The binder covers a patch of the MPN domain-containing protein from Dehalococcoidia bacterium DG_22 that includes a helix bearing both hydrophobic and charged side chains, a neighbouring strand and a loop containing tryptophan. The binder is a nanobody, numbered sequentially along its chain. All structures and binding outcomes here are computed by a model that assesses the interface, and none has been measured.

Target: MFTIEKHYIDEMIAHAHQEGPIECCGVLGGRDGRVLKLYQATNAEHSRYCYNIESQDLFRINRECEENGWQFLAIYHSHPDSQAYPSPTDVRLAALWPDSLYFIVSLLSPEDPEVRAFRIRDGEVTEETIEIV

Starting nanobody: QVQLVQSGGGLVQAGGSLRLSCAASVRLPGNSFTGWYRQAPGKQRELVADILRDGAAYYADSGKGRFTISRDNAKNTVYLQMNRLKPEDTAVYYCHARSFPNSGESAWGQGTQVTVSS

Here is the predicted structure of the unmutated complex.
């Protein structure tokens, strides 16, 4: 179970809508398992996944997290045309982010966005329950 | 637990060059930052340069234009080339590595003294 304030969920959804047909991505930073800031990131050219965040965004996010004593708690990205579930490609690329928590925002039904969270280890997908507070 | 072993450093005349090395005992999983920090006596530790696994780099203003960070992924080693050194660059230099997500997978090197004489 992962606890997160509602406004962070709303921010992910808004970011997904803003990018439209292109996958958005970002990072959830915080401390002691508590999200303290959502970082919207630039999806690197030709990238479909968060692991290709624009490098200057990664350096900026890393510096701020280090200055505050925060960690990268989770990565998020959107599925503009598919369900909120890791694709086969997502599973294969999860090796770049071992033991990460992945939030996926689906806009398959744009008026009813779906947000789910997963852990992916050795190709095995396990859903993490989200507790919105 | 990853260990970072530093080498290089020492005494150099102003205007000279040094290359620092930071070798990791194992490759950090996933994407990672590896960077160089420095601490002069009586001052806070400050970032000098940082590099991602794909080679993208960031430079703090203090060394921009004079310092170059690079990596050799086959050797799990990151380098800091320091040119046109100034007495103000005198400090203990530390390498630091961390991976995504940060769940305690980070490490500091033991530190390397750099002394630049006038």
């Amino acid at each position: 179970m992962f606890t997160i304030e509602k406004h962070y969920i709303d921010e992910m959804i808004a970011h997904a809508h803003q990018e439209g047909p292109i996958e958005c991505c970002g990072v959830l930073g915080g401390r002691d398992g508590r999200v303290l800031k959502l970082y919207q990131a630039t999806n690197a050219e030709h990238s479909r996944y968060c692991y290709n965040i624009e490098s200057q965004d990664l350096f900026r996010i890393n510096r701020e997290c280090e200055e505050n004593g925060w960690q990268f708690l989770a990565i998020y990205h959107s599925h503009p045309d598919s369900q909120a579930y890791p694709s086969p490609t997502d599973v294969r690329l999860a090796a770049l982010w071992p033991d990460s928590l992945y939030f996926i925002v689906s806009l398959l039904s744009p008026e009813d966005p779906e947000v789910r969270a997963f852990r992916i280890r050795d190709g095995e997908v396990t859903e993490e329950t989200i507790e919105i507070v | 637990q990853v260990q970072l072993v530093q080498s290089g450093g020492g005494l150099v005349q102003a205007g000279g060059s040094l290359r620092l090395s930071c070798a990791a005992s194992v490759r950090l999983p996933g994407n990672s930052f590896t960077g160089w920090y420095r601490q002069a006596p009586g001052k806070q530790r400050e970032l000098v340069a940082d590099i991602l696994r794909d080679g993208a780099a960031y430079y703090a203003d203090s060394g921009k234009g004079r310092f170059t960070i690079s990596r050799d992924n086959a050797k799990n080693t990151v380098y800091l080339q320091m040119n046109r050194l100034k007495p103000e660059d005198t400090a203990v230099y530390y390498c630091h590595a961390r991976s995504f997500p940060n769940s305690g997978e980070s490490a500091w090197g033991q530190g390397t003294q750099v002394t630049v004489s006038s």

The first mutant, F33I+R98D, ranks about level with the starting design. In CDR1, Ile33 keeps the contacts of Phe33 with target Phe59 and Asn62 but loses Leu58. In CDR3, Asp98 still hydrogen-bonds to target Asn62 but faces Glu66 with a like charge instead of a salt bridge. New packing by binder Phe100 and Pro101 may compensate. Neither substitution is kept.

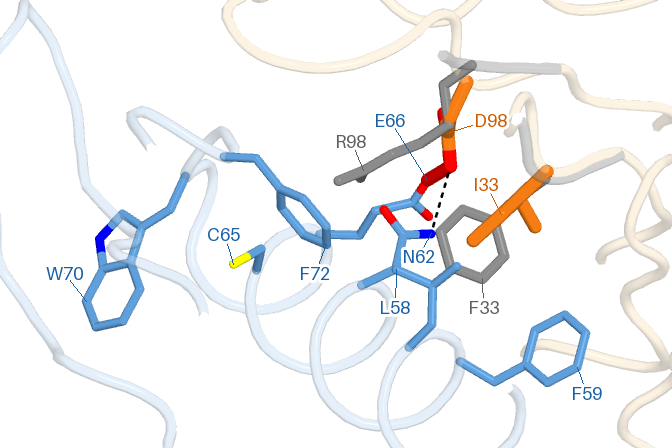
F33I+R98D is shown near target Phe59, Asn62 and Glu66, with old side chains gray, new ones orange and target residues blue. Each close-up shows one of several predicted models, with close polar atoms joined by dashes; the discussion ignores those that don't recur across predictions.

Y58I, in CDR2, leaves predicted binding essentially unchanged and is not retained. Tyrosine lies against target Phe59 and Arg63, whereas isoleucine reaches only Phe59. The salt bridge to target Glu66 also goes, perhaps offset by a new backbone hydrogen bond between binder Asn102 and target Phe72.

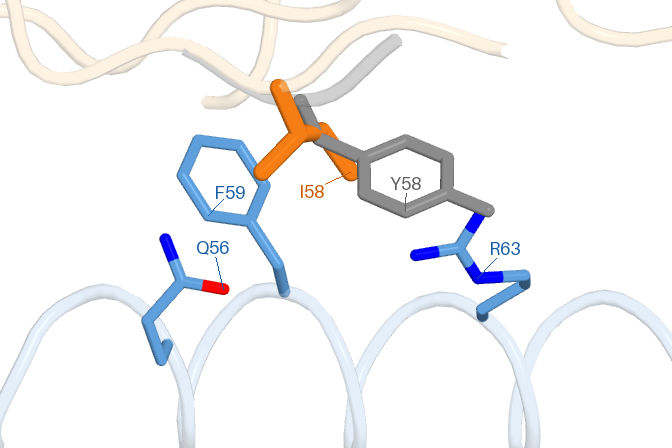
Y58I is shown with target Gln56, Phe59 and Arg63.

L52H is a poorer predicted binder. The CDR2 leucine rests on Ser55, Leu58 and Phe59 of the target helix, which histidine only grazes. A flat, polar ring probably suits this largely hydrophobic spot less well.

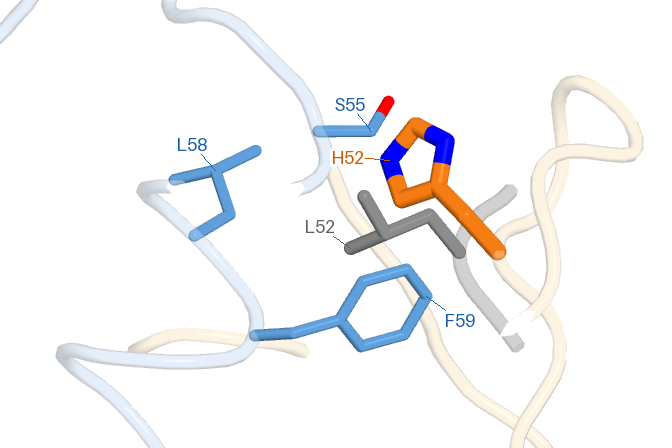
L52H is drawn beside target Ser55, Leu58 and Phe59.

F33R ranks far lower. Phe33 sits against target Leu58, Phe59 and Asn62, where burying a charge would plausibly be costly. The model cannot place this mutant reliably, so there are no new contacts to interpret.

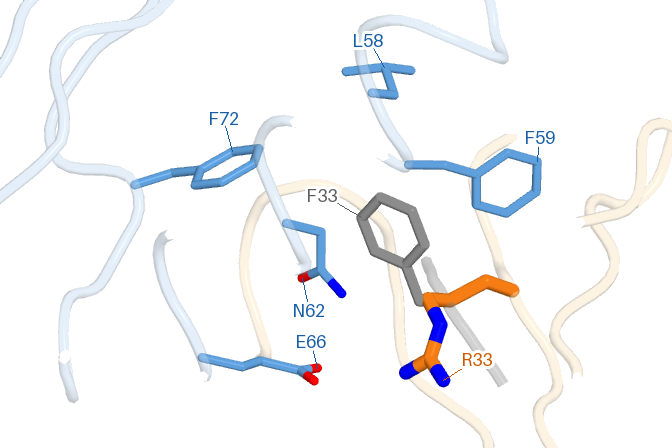
F33R is shown with target Leu58, Phe59 and Asn62.

R98K ranks higher and becomes the best design so far. Lysine preserves the hydrogen bond to target Asn62 and the salt bridge with Glu66, though not arginine's packing against the latter. Binder Pro101 gains a contact with target Trp97, but these small differences do not clearly explain the improvement.

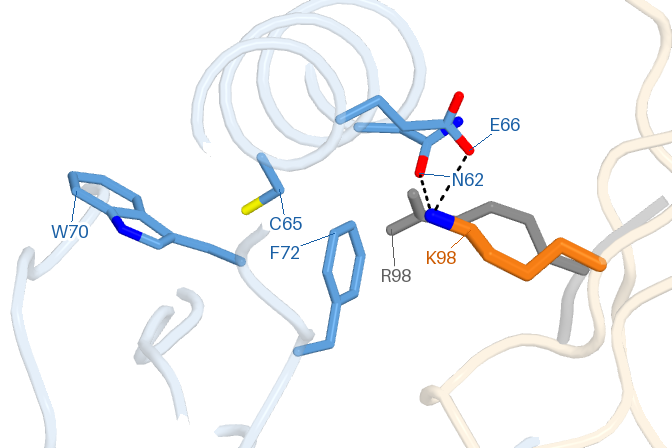
R98K appears with target Asn62, Glu66 and Trp70.

With N31W+A56Y added to that design, predicted binding is much weaker. Trp31 leans on target Trp97 but lacks the backbone hydrogen bond that Asn31 makes with target Leu96. Tyr56 presses against target Ser55, Gln56 and Phe59, where alanine hardly reaches the helix. Either the lost bond or the added bulk could be responsible.

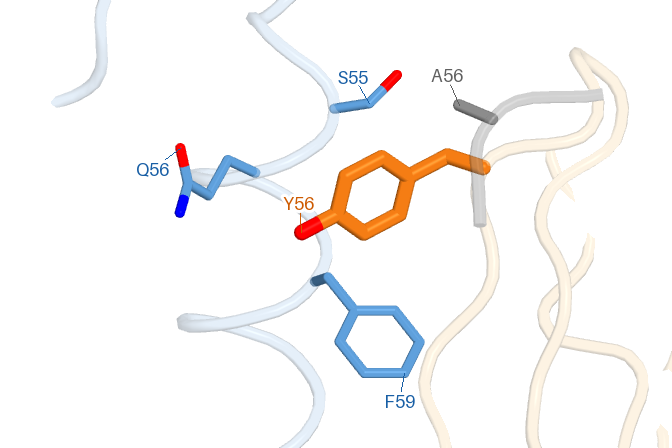
A56Y is shown with target Ser55, Gln56 and Phe59.

A56L+P101V is far less likely to bind, by the model. Leu56 gains a contact with target Ser55, while Val101 gives up proline's packing against target Trp97 and Ser100. Removing the proline ring may also alter the shape of CDR3, but the two substitutions cannot be judged separately.

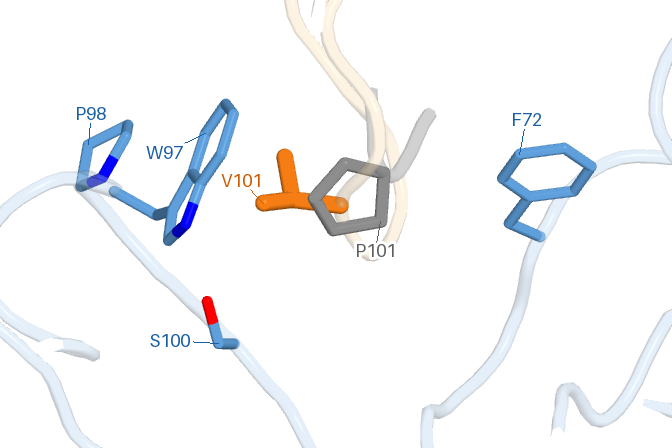
P101V is drawn with target Phe72, Trp97 and Ser100.

G30F, in CDR1, ranks worse. Glycine only skims the target around Leu96, whereas phenylalanine reaches target Asn52 and the binder shifts. The backbone bond from binder Asn31 to target Leu96 disappears, as does CDR3 packing on target Trp97. New contacts from binder Val2 and Pro29 apparently do not make up for this.

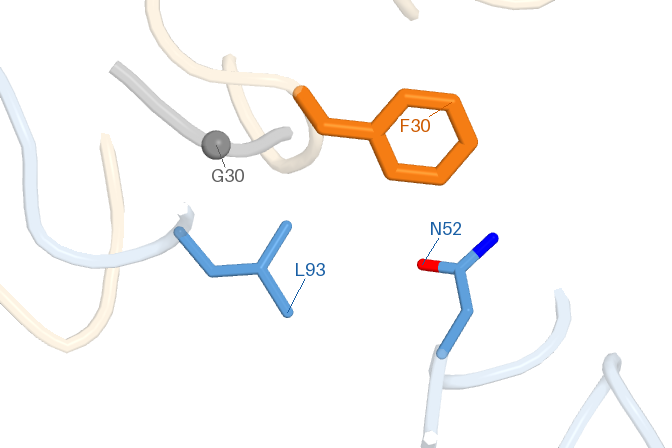
G30F is shown near target Asn52 and Leu93, with the old binder superimposed on the new pose.

N31Q+F33W gives weaker predicted binding. Gln31 retains the backbone bond to target Leu96 and adds a hydrogen bond to target Asn52 and packing on Trp97. Trp33 keeps phenylalanine's contacts and extends to target Phe72. Binder Pro101 loses target Trp97, but the contacts otherwise offer little explanation.

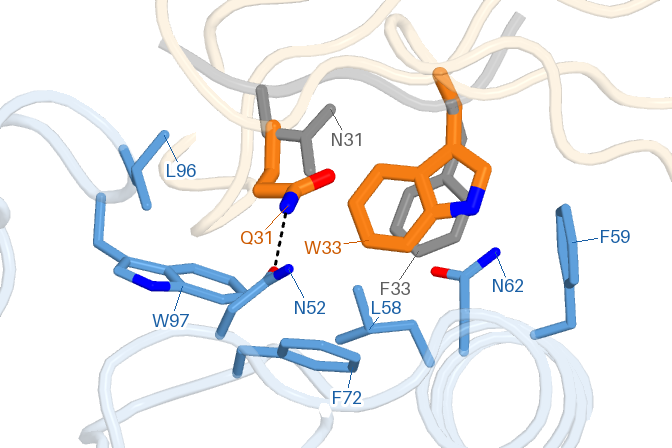
N31Q+F33W appears with target Asn52, Phe59, Phe72 and Leu96.

D50T is a poorer predicted binder. Both aspartate and threonine lie against target Phe59 from CDR2, but the binder settles into a different position. Aspartate may help set the docking geometry, although the local contacts do not show how.

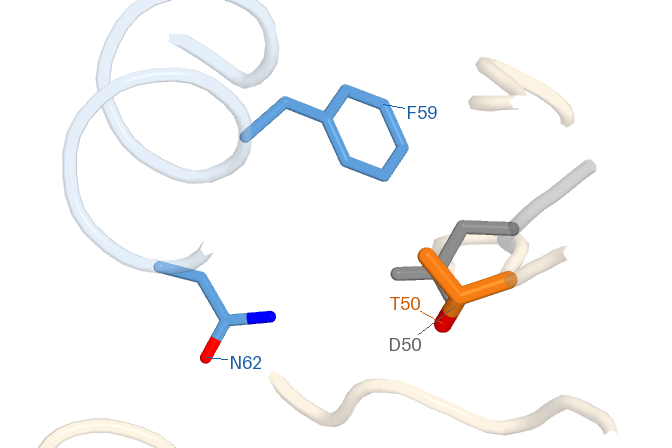
D50T is drawn beside target Phe59 and Asn62.

K98R+P101S ranks better and is carried forward as the best design so far. The restored Arg98 keeps lysine's bonds to target Asn62 and Glu66, lies along Glu66 and hydrogen-bonds to the backbone of target Trp70. Ser101 touches target Pro98 in place of Trp97 and Ser100. This mutant differs from the start only by P101S, so serine is favored over proline here, perhaps because it lets CDR3 rearrange.

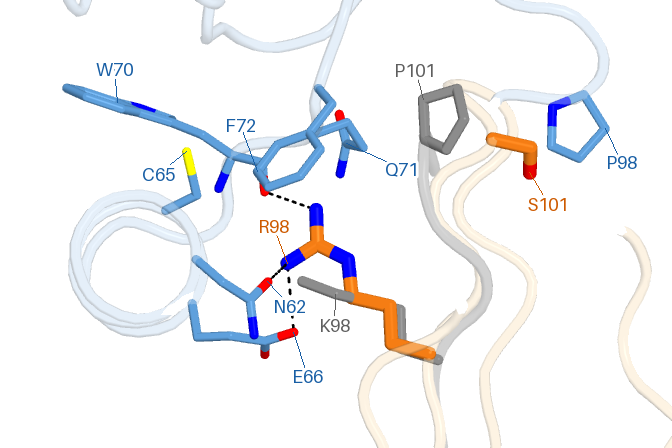
K98R+P101S is shown with target Asn62, Glu66, Trp70 and Pro98.

F33I, made alone on this design, ranks lower. Phe33 now spans target Leu58, Phe59, Asn62 and Phe72, and the smaller isoleucine holds only Phe59 and Asn62, probably leaving hydrophobic surface poorly covered. Binder Asn102 also loses its contact with target Leu73.

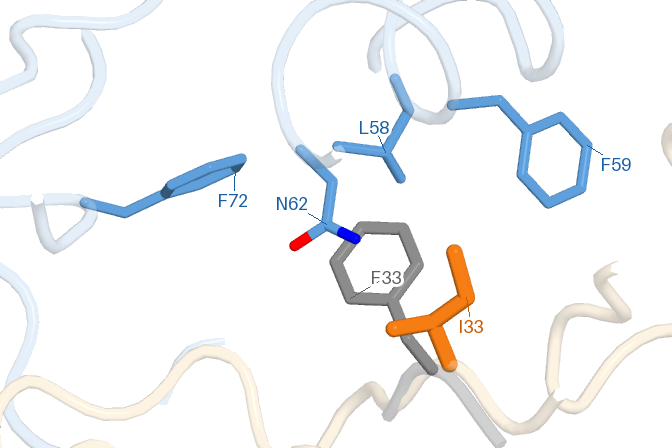
F33I appears with target Leu58, Phe59, Asn62 and Phe72.

F33I+F100L+N102A is a better predicted binder and becomes the best design so far. Ile33 again covers less than phenylalanine. Leu100 keeps target Trp97 and exchanges target Leu58 for Asn62 and Phe72. Ala102 gives up asparagine's contacts with target Asp99 but stays on Leu73. Binder Ser101 and Ala102 both form backbone hydrogen bonds with target Phe72, and framework Tyr37 bonds to target Glu66. Since F33I alone ranks lower, the gain appears to depend on one or both CDR3 substitutions, whose smaller side chains may let the loop pair with the target strand.

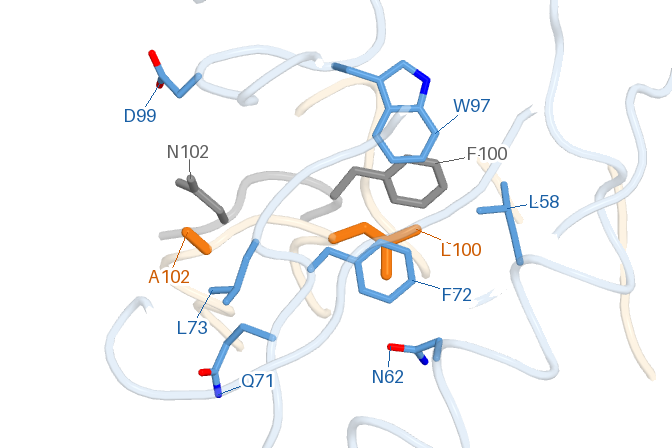
F100L+N102A is drawn with target Asn62, Phe72, Leu73 and Trp97.

G30F+A56S+A102E ranks about the same and is not adopted. Phe30 reaches target Arg48, Tyr49 and Leu96, while Ser56, like alanine, scarcely meets the helix. Glu102 preserves alanine's strand contacts and adds a salt bridge with target Arg119. The contacts do not reveal why these additions bring no net benefit.

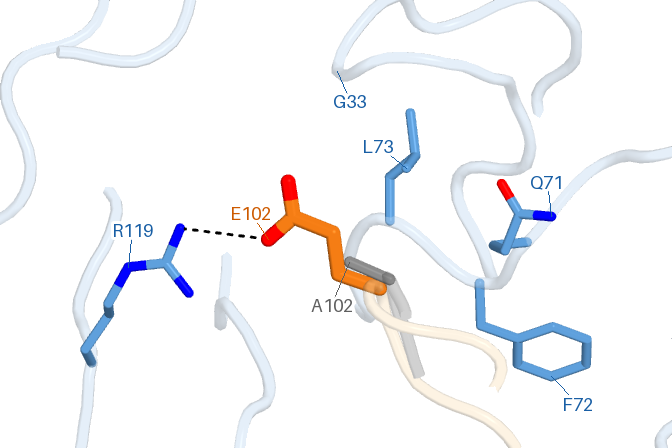
A102E is shown with target Phe72, Leu73 and Arg119.

S101G makes little difference to predicted binding, and serine stays. Glycine loses the backbone bond to target Phe72, and binder Arg98 loses its bond to target Asn62. New hydrogen bonds from the backbone of binder Ala102 to target Pro98 and Ser100 may balance these losses.

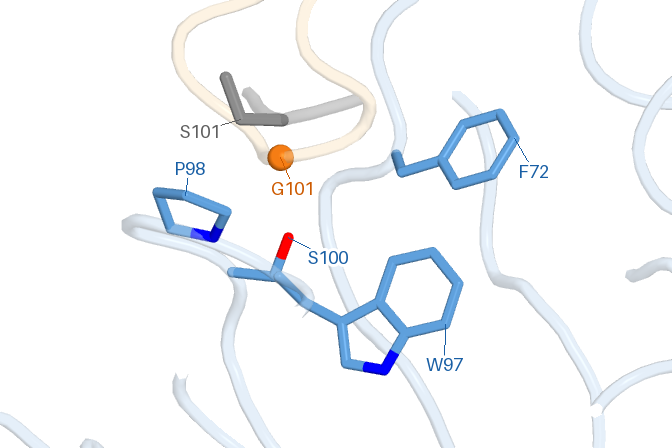
S101G appears with target Phe72, Trp97, Pro98 and Ser100.

L100F+A102R is less likely to bind, by the model. Phe100 touches the same target residues as leucine, while Arg102 brings a positive charge close to target Arg119. Both backbone bonds to target Phe72 are lost. Charge repulsion, extra bulk or both may disturb the pairing with the strand.

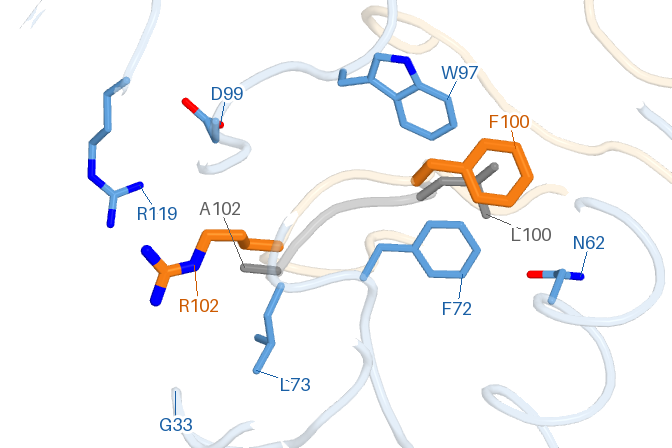
L100F+A102R is drawn with target Phe72, Leu73, Trp97 and Arg119.

N31Y+L100H ranks much worse. Tyr31 hydrogen-bonds to target Asn52 but forfeits the backbone bond to target Leu96. The more polar His100 stays on target Phe72 and Trp97 but leaves Asn62. The backbone bonds to target Phe72 vanish, along with the bond from binder Tyr37 to target Glu66. These losses plausibly explain the drop, though neither substitution can be singled out.

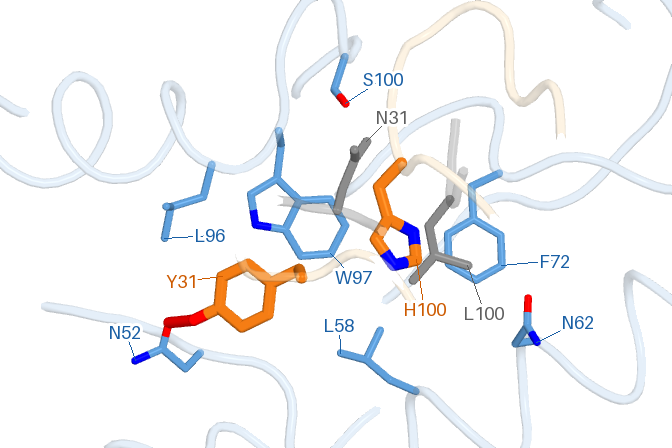
N31Y+L100H is shown with target Asn52, Phe72, Leu96 and Trp97.

The best design overall carries F33I+F100L+P101S+N102A relative to the start. It is a far better predicted binder, and its interface is modelled with confidence.

Final nanobody: QVQLVQSGGGLVQAGGSLRLSCAASVRLPGNSITGWYRQAPGKQRELVADILRDGAAYYADSGKGRFTISRDNAKNTVYLQMNRLKPEDTAVYYCHARSLSASGESAWGQGTQVTVSS

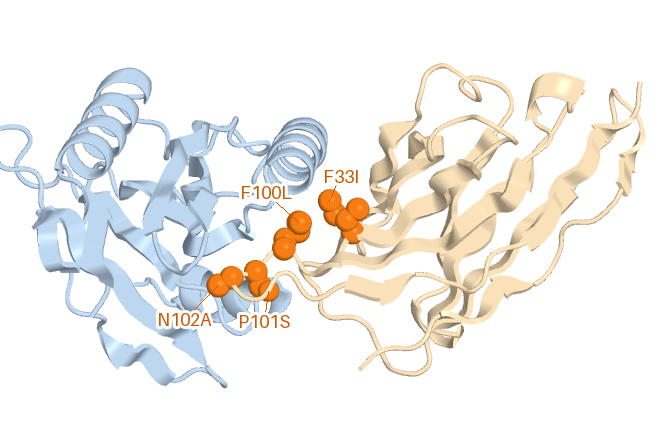
The whole final complex is shown with the target pale blue, the binder pale orange and the side chains that differ from the start as orange spheres.

On the target helix, the predictions favor hydrophobic cover around Phe59, supplied by binder Ile33, Leu52 and Tyr58, with Asp50 alongside. Binder position 33 suits phenylalanine or, depending on CDR3, isoleucine, and position 58 also accepts isoleucine. Arginine or lysine at binder position 98 complements target Asn62 and Glu66, although the salt bridge does not appear essential.

Along the target strand and loop, the predictions favor backbone hydrogen bonds from binder Asn31 to target Leu96 and from CDR3 to target Phe72. The preferred CDR3 combines leucine at 100, a small residue at 101 and alanine at 102, where glutamate also seems tolerated. The predictions argue against arginine at binder position 33, histidine at 52 and threonine at 50. Less certainly, because they appear only in combinations, they also disfavor large residues at 31 and 56, tryptophan at 33, histidine at 100, valine at 101 and arginine at 102. Extra contacts from bulky side chains do not by themselves bring stronger predicted binding on this surface.